# A nanobody against Pyrobaculum aerophilum MoaC

A tyrosine next to two lysines on a helix marked this site on the target, the probable cyclic pyranopterin monophosphate synthase (MoaC) of Pyrobaculum aerophilum. The binder was a 118-residue nanobody. All structures and outcomes here were computed, with no measurements behind them.

Target sequence: MIVDISKKPDVFRYARASANADVKKCNTAVAAKAATVASRYLPFLHPLPLSATAWCKDGKFYVEGIAHWQTGVEMDVLFGVLVGLLGSGAVKIENLRVEIKQKQTTPPIIENVNTSEAPITREGDLVASAYGRMKVVNLDIVKNPVEKGHPIYAAQTAAALNAKRLCELLGGPCPSVQHFKIEIITSDSVEVRTFIKARDITPAPEALFSAGVALLTIWDMIKKYEKDENGQYPYTYISELHLD

Starting nanobody: EVQLVESGGGLVQPGGSLTLSCAASGFTFSEYDLAWYRQAPGKKRELVAAIYSGGRTLYMDSVKGRFTISRDNAKNSVYLQMNSLRAEDTAVYYCARDSPYDEYFDYWGQGTLVTVSS

Residues are numbered sequentially along each chain, not by an antibody scheme. Each trial made replacements in the template, the best binder so far.

## Trial 1: R56K+L58R

In the binder's CDR2, R56 grazed target V146 and E147, while L58 rested against target Y225. Predicted affinity for R56K+L58R fell, and the template stayed.

K56 made no lasting contact. R58 left target Y225 to touch V146 and hydrogen-bond to the P145 backbone. Losing hydrophobic cover over the tyrosine may have hurt, though neither replacement was tested alone.

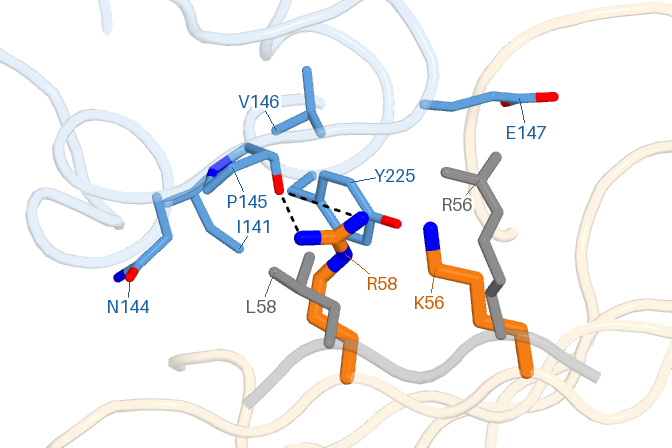
R56K+L58R near target P145, V146, E147 and Y225, with old side chains gray, new ones orange and target residues blue. Only one of the repeated predictions is pictured each time, with dashes for its possible hydrogen bonds; the description keeps to bonds found in a majority of the models.

## Trial 2: A50G+R56S+M60A

In CDR2, A50 brushed target Y225, and R56 brushed target V146 and E147. Framework M60 lay against target D140 and I141. The prediction called for enhanced binding, and this design became the template.

G50 and S56 had no stable partners, and A60 kept only target D140. Binder Y37 gained a hydrogen bond to the target's Y225 backbone. A smaller residue at 60 may have let the framework settle differently, but the credit could not be divided.

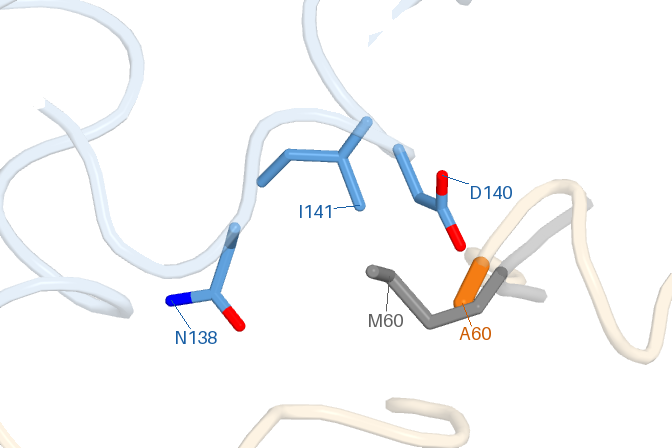
M60A beside target N138, D140 and I141.

## Trial 3: Y32H

Y32, in CDR1, had no regular contact with the target. Y32H seemed to leave modelled complex formation unaffected and was not kept.

Histidine found no partner either, which probably explained the indifference, although some contacts elsewhere lapsed.

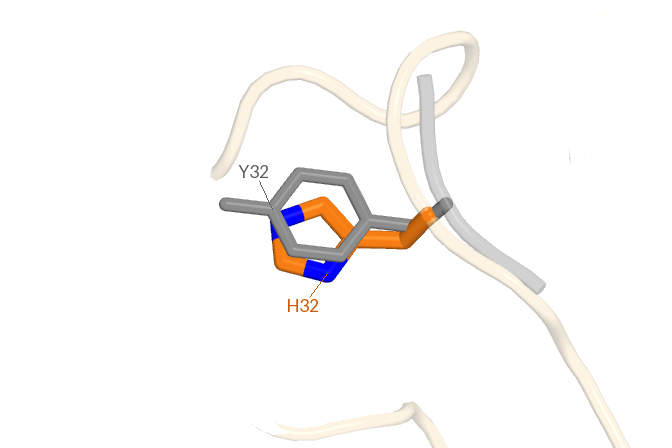
Y32H, with no target residue near enough to draw.

## Trial 4: S56Y+A60M+Y107S

Binder A60 touched target D140, while S56 and CDR3's Y107 had no steady partners. The variant was predicted to bind about as strongly as the template, which stayed.

Y56 lay along target P145, V146 and E147, hydrogen-bonding to the P145 backbone, and M60 added target N138 and I141. Binder Y37 lost its hydrogen bond, so gains and losses may have cancelled.

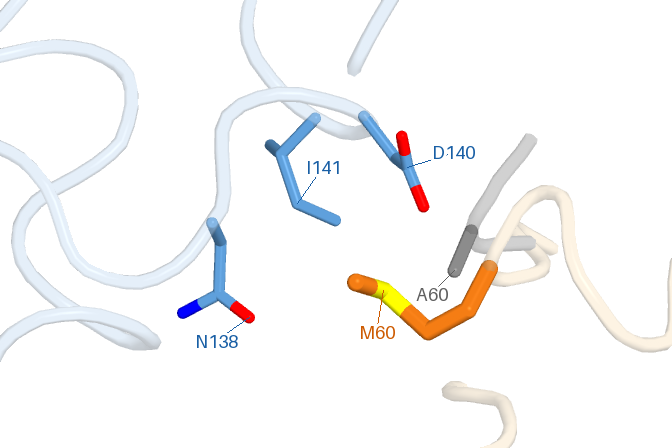
A60M beside target N138, D140 and I141.

## Trial 5: Y104W

CDR3's Y104 hydrogen-bonded to target K103 and nestled against the target loop residues K227, E229, N230 and G231. With Y104W, computed binding went sharply down, so tyrosine stayed.

Tryptophan kept those loop contacts and bonded to the target's D228 backbone, but the K103 bond vanished, as did binder Y37's bond. The larger ring, lacking a hydroxyl, probably fitted less well and shifted the interface.

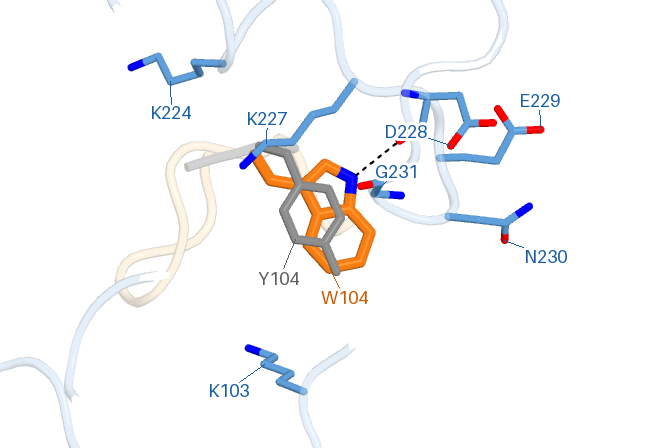
Y104W among target K103 and K227 through G231.

## Trial 6: G50A+G54S+S56W

None of these three CDR2 residues consistently touched the target. With the replacements, the binder was expected to bind more readily, and it became the template.

W56 lay against target V146 and E147, A50 grazed target Y225, and S54 stayed free. A broad ring covering that loop was a plausible benefit, but this trial did not isolate it.

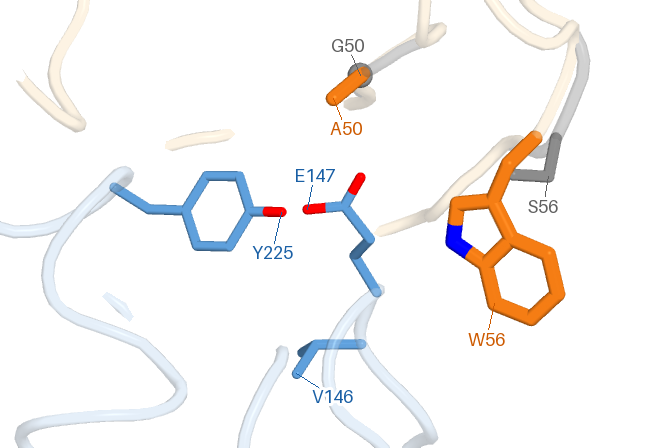
G50A+S56W near target V146, E147 and Y225.

## Trial 7: S54G+W56Y+A60M

Binder S54 had no steady partner, W56 covered target V146 and E147, and A60 touched target D140. Predicted affinity was compromised, and the template stood.

G54 remained free, Y56 kept the packing and bonded to the target's P145 backbone, and M60 added target N138 and I141. However, binder Y37, K44 and L47 all lost contacts, suggesting that methionine's bulk unsettled the framework.

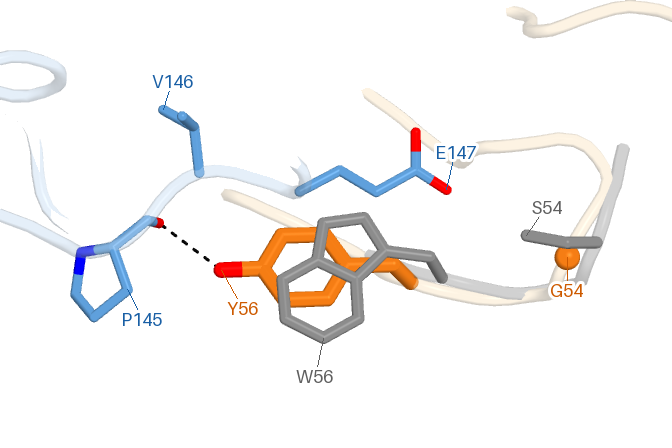
S54G+W56Y near target P145, V146 and E147.

## Trial 8: Y32H+Y107S

Neither binder tyrosine had a lasting target contact. The prediction for the pair was essentially no change in binding, and neither was kept.

No contacts appeared or disappeared, consistent with both side chains lying outside the working interface.

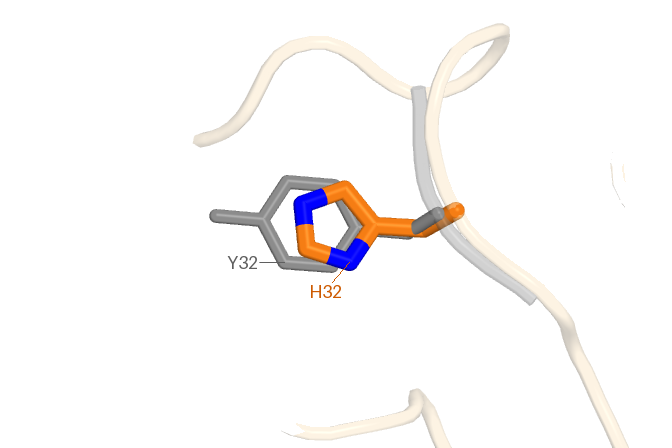
Y32H, with no target residue in drawing range.

## Trial 9: E103D+F105Q

CDR3's E103 formed salt bridges with target K148 and K223, leaned on K223 and K224, and made a backbone hydrogen bond with K227. Binder F105 lay against target K224 and Y225. Relative to the template, the pair seemed to strongly disfavor modelled complex formation and was dropped.

The shorter D103 traded target K148 for K8 but kept its other contacts. Q105 bonded to the target's K224 backbone and lost the ring's packing. Either reduced reach or lost hydrophobic surface could have been responsible.

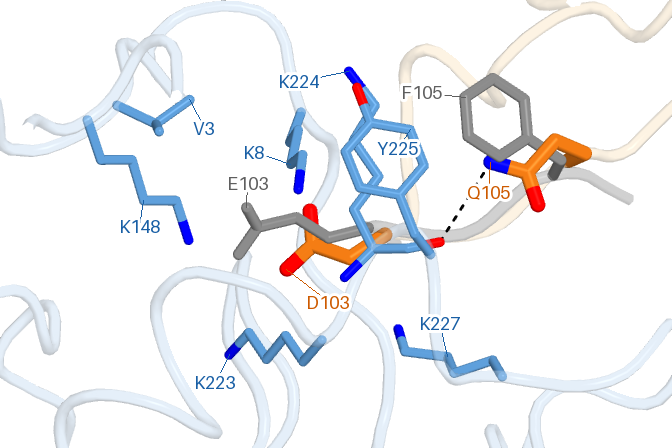
E103D+F105Q among target K8, K148, K223, K224 and Y225.

## Trial 10: Y32H

Binder Y32 still lacked a steady partner in the template from trial 6. The Y32H variant was predicted to bind slightly more strongly and became the template.

H32 made no lasting contact either. The contacts did not explain this small gain, which trial 3 had not shown.

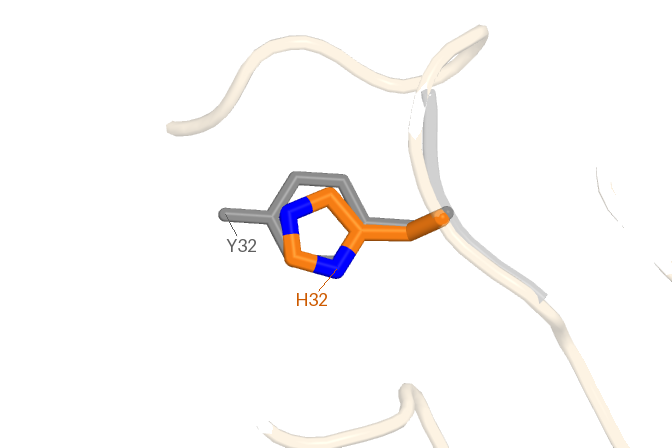
Y32H, with no target residue close enough to show.

## Trial 11: W56M

Binder W56 rested on target V146 and E147. With W56M, computed binding was flat, and tryptophan stayed.

Methionine held no stable contact, while binder Y52 regained a hydrogen bond to the target's E147 backbone. The ring's packing was apparently dispensable or compensated, a caution against crediting trial 6 to tryptophan alone.

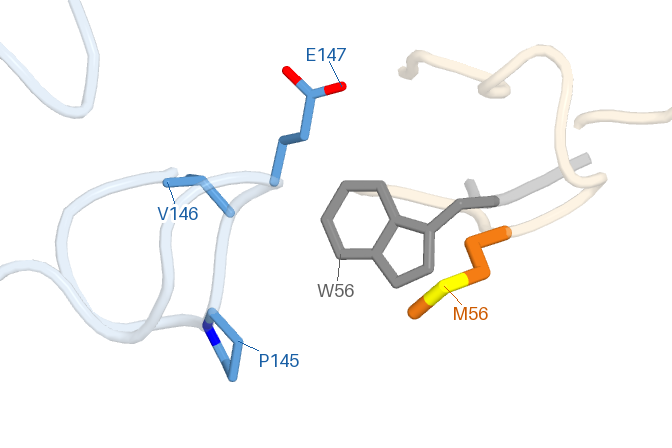
W56M near target P145, V146 and E147.

## Trial 12: F105K

Binder F105 sat against target K224 and Y225. With F105K, the binder was expected to bind far less readily, so phenylalanine stayed.

The complex could not be modelled reliably, leaving the new contacts unknown. Lysine probably removed useful aromatic packing while bringing positive charge toward a lysine-rich patch.

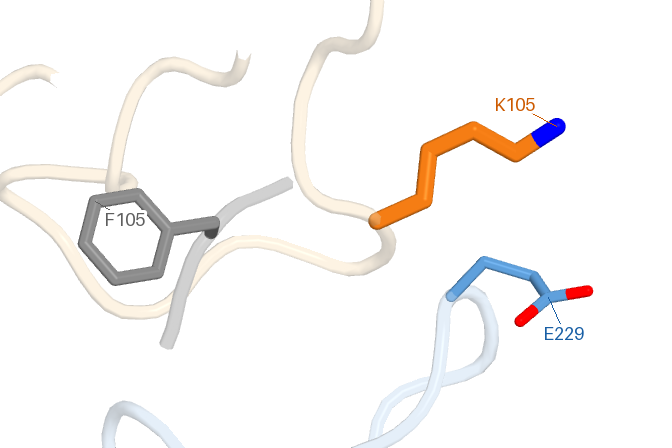
F105K near target E229, with the old binder overlaid on the new pose.

## Trial 13: S54G+A60M+Y107S

Binder S54 and Y107 had no steady partners, and A60 only skimmed target D140 and I141. Predicted affinity slipped slightly, and the template remained.

G54 and S107 stayed free, while M60 pressed against both target residues. Binder Y37, K44 and L47 again lost contacts, perhaps through crowding at position 60.

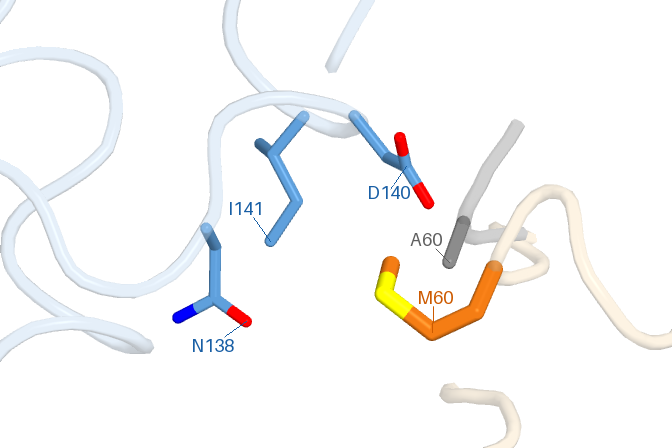
A60M beside target N138, D140 and I141.

## Trial 14: S54G+W56Y+A60M

The replacements of trial 7 returned on the template carrying H32. Binder S54 was free, W56 covered target V146 and E147, and A60 skimmed target D140 and I141. The prediction called for reduced binding, and the template held.

G54 found no partner, Y56 added its bond to the target's P145 backbone, and M60 packed more fully. Binder Y37 lost its bond, as in every trial containing A60M. Methionine was thus a suspect, though S54G accompanied it in all three declines.

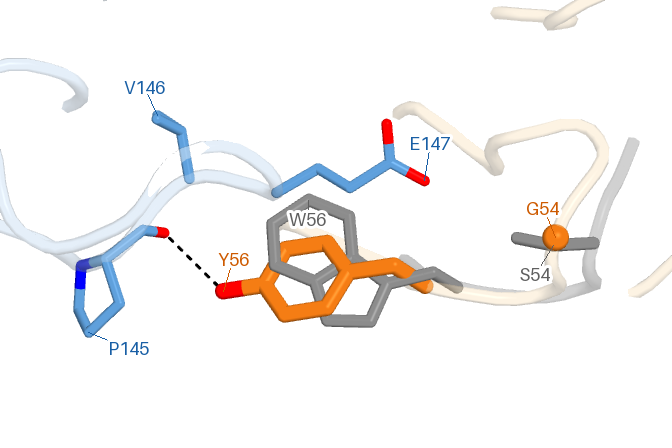
S54G+W56Y beside target P145, V146 and E147.

## The best design and what the target wants

The best design came from trial 10. It differed from the start by Y32H+G54S+R56W+M60A and had far better predicted binding, with a confidently modelled interface.

Final nanobody: EVQLVESGGGLVQPGGSLTLSCAASGFTFSEHDLAWYRQAPGKKRELVAAIYSSGWTLYADSVKGRFTISRDNAKNSVYLQMNSLRAEDTAVYYCARDSPYDEYFDYWGQGTLVTVSS

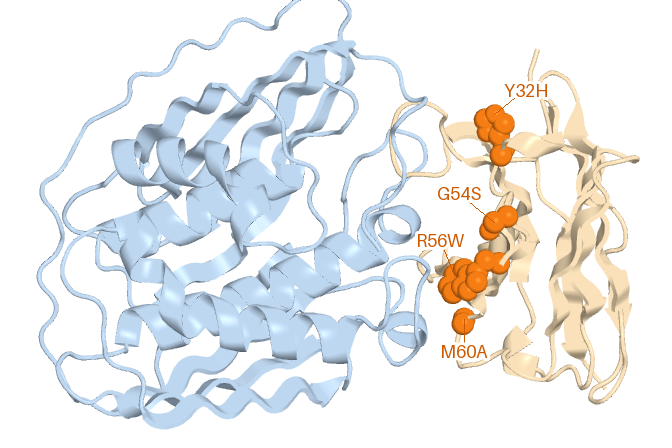
The final complex, with the target pale blue, the binder pale orange and side chains that differ from the start as orange spheres.

The predictions most clearly favored preserving CDR3: tyrosine at 104 against the target's K227 to G231 loop, and phenylalanine at 105 against target K224 and Y225. The binder's acidic D33, D98, D102 and E103 paired with target lysines, though none was tested alone. Tryptophan at 104, lysine at 105 and E103D+F105Q were strongly disfavored.

More tentatively, they favored hydrophobic leucine at binder position 58, serine at 54, and small alanine at 60, with binder Y37 bonded to the target's Y225 backbone. Combinations placing arginine at 58 or restoring methionine at 60 brought no predicted benefit. Binder positions 32, 56 and 107 appeared more tolerant. Overall, the predictions favored keeping the fit around target K224 and Y225 over adding contacts elsewhere.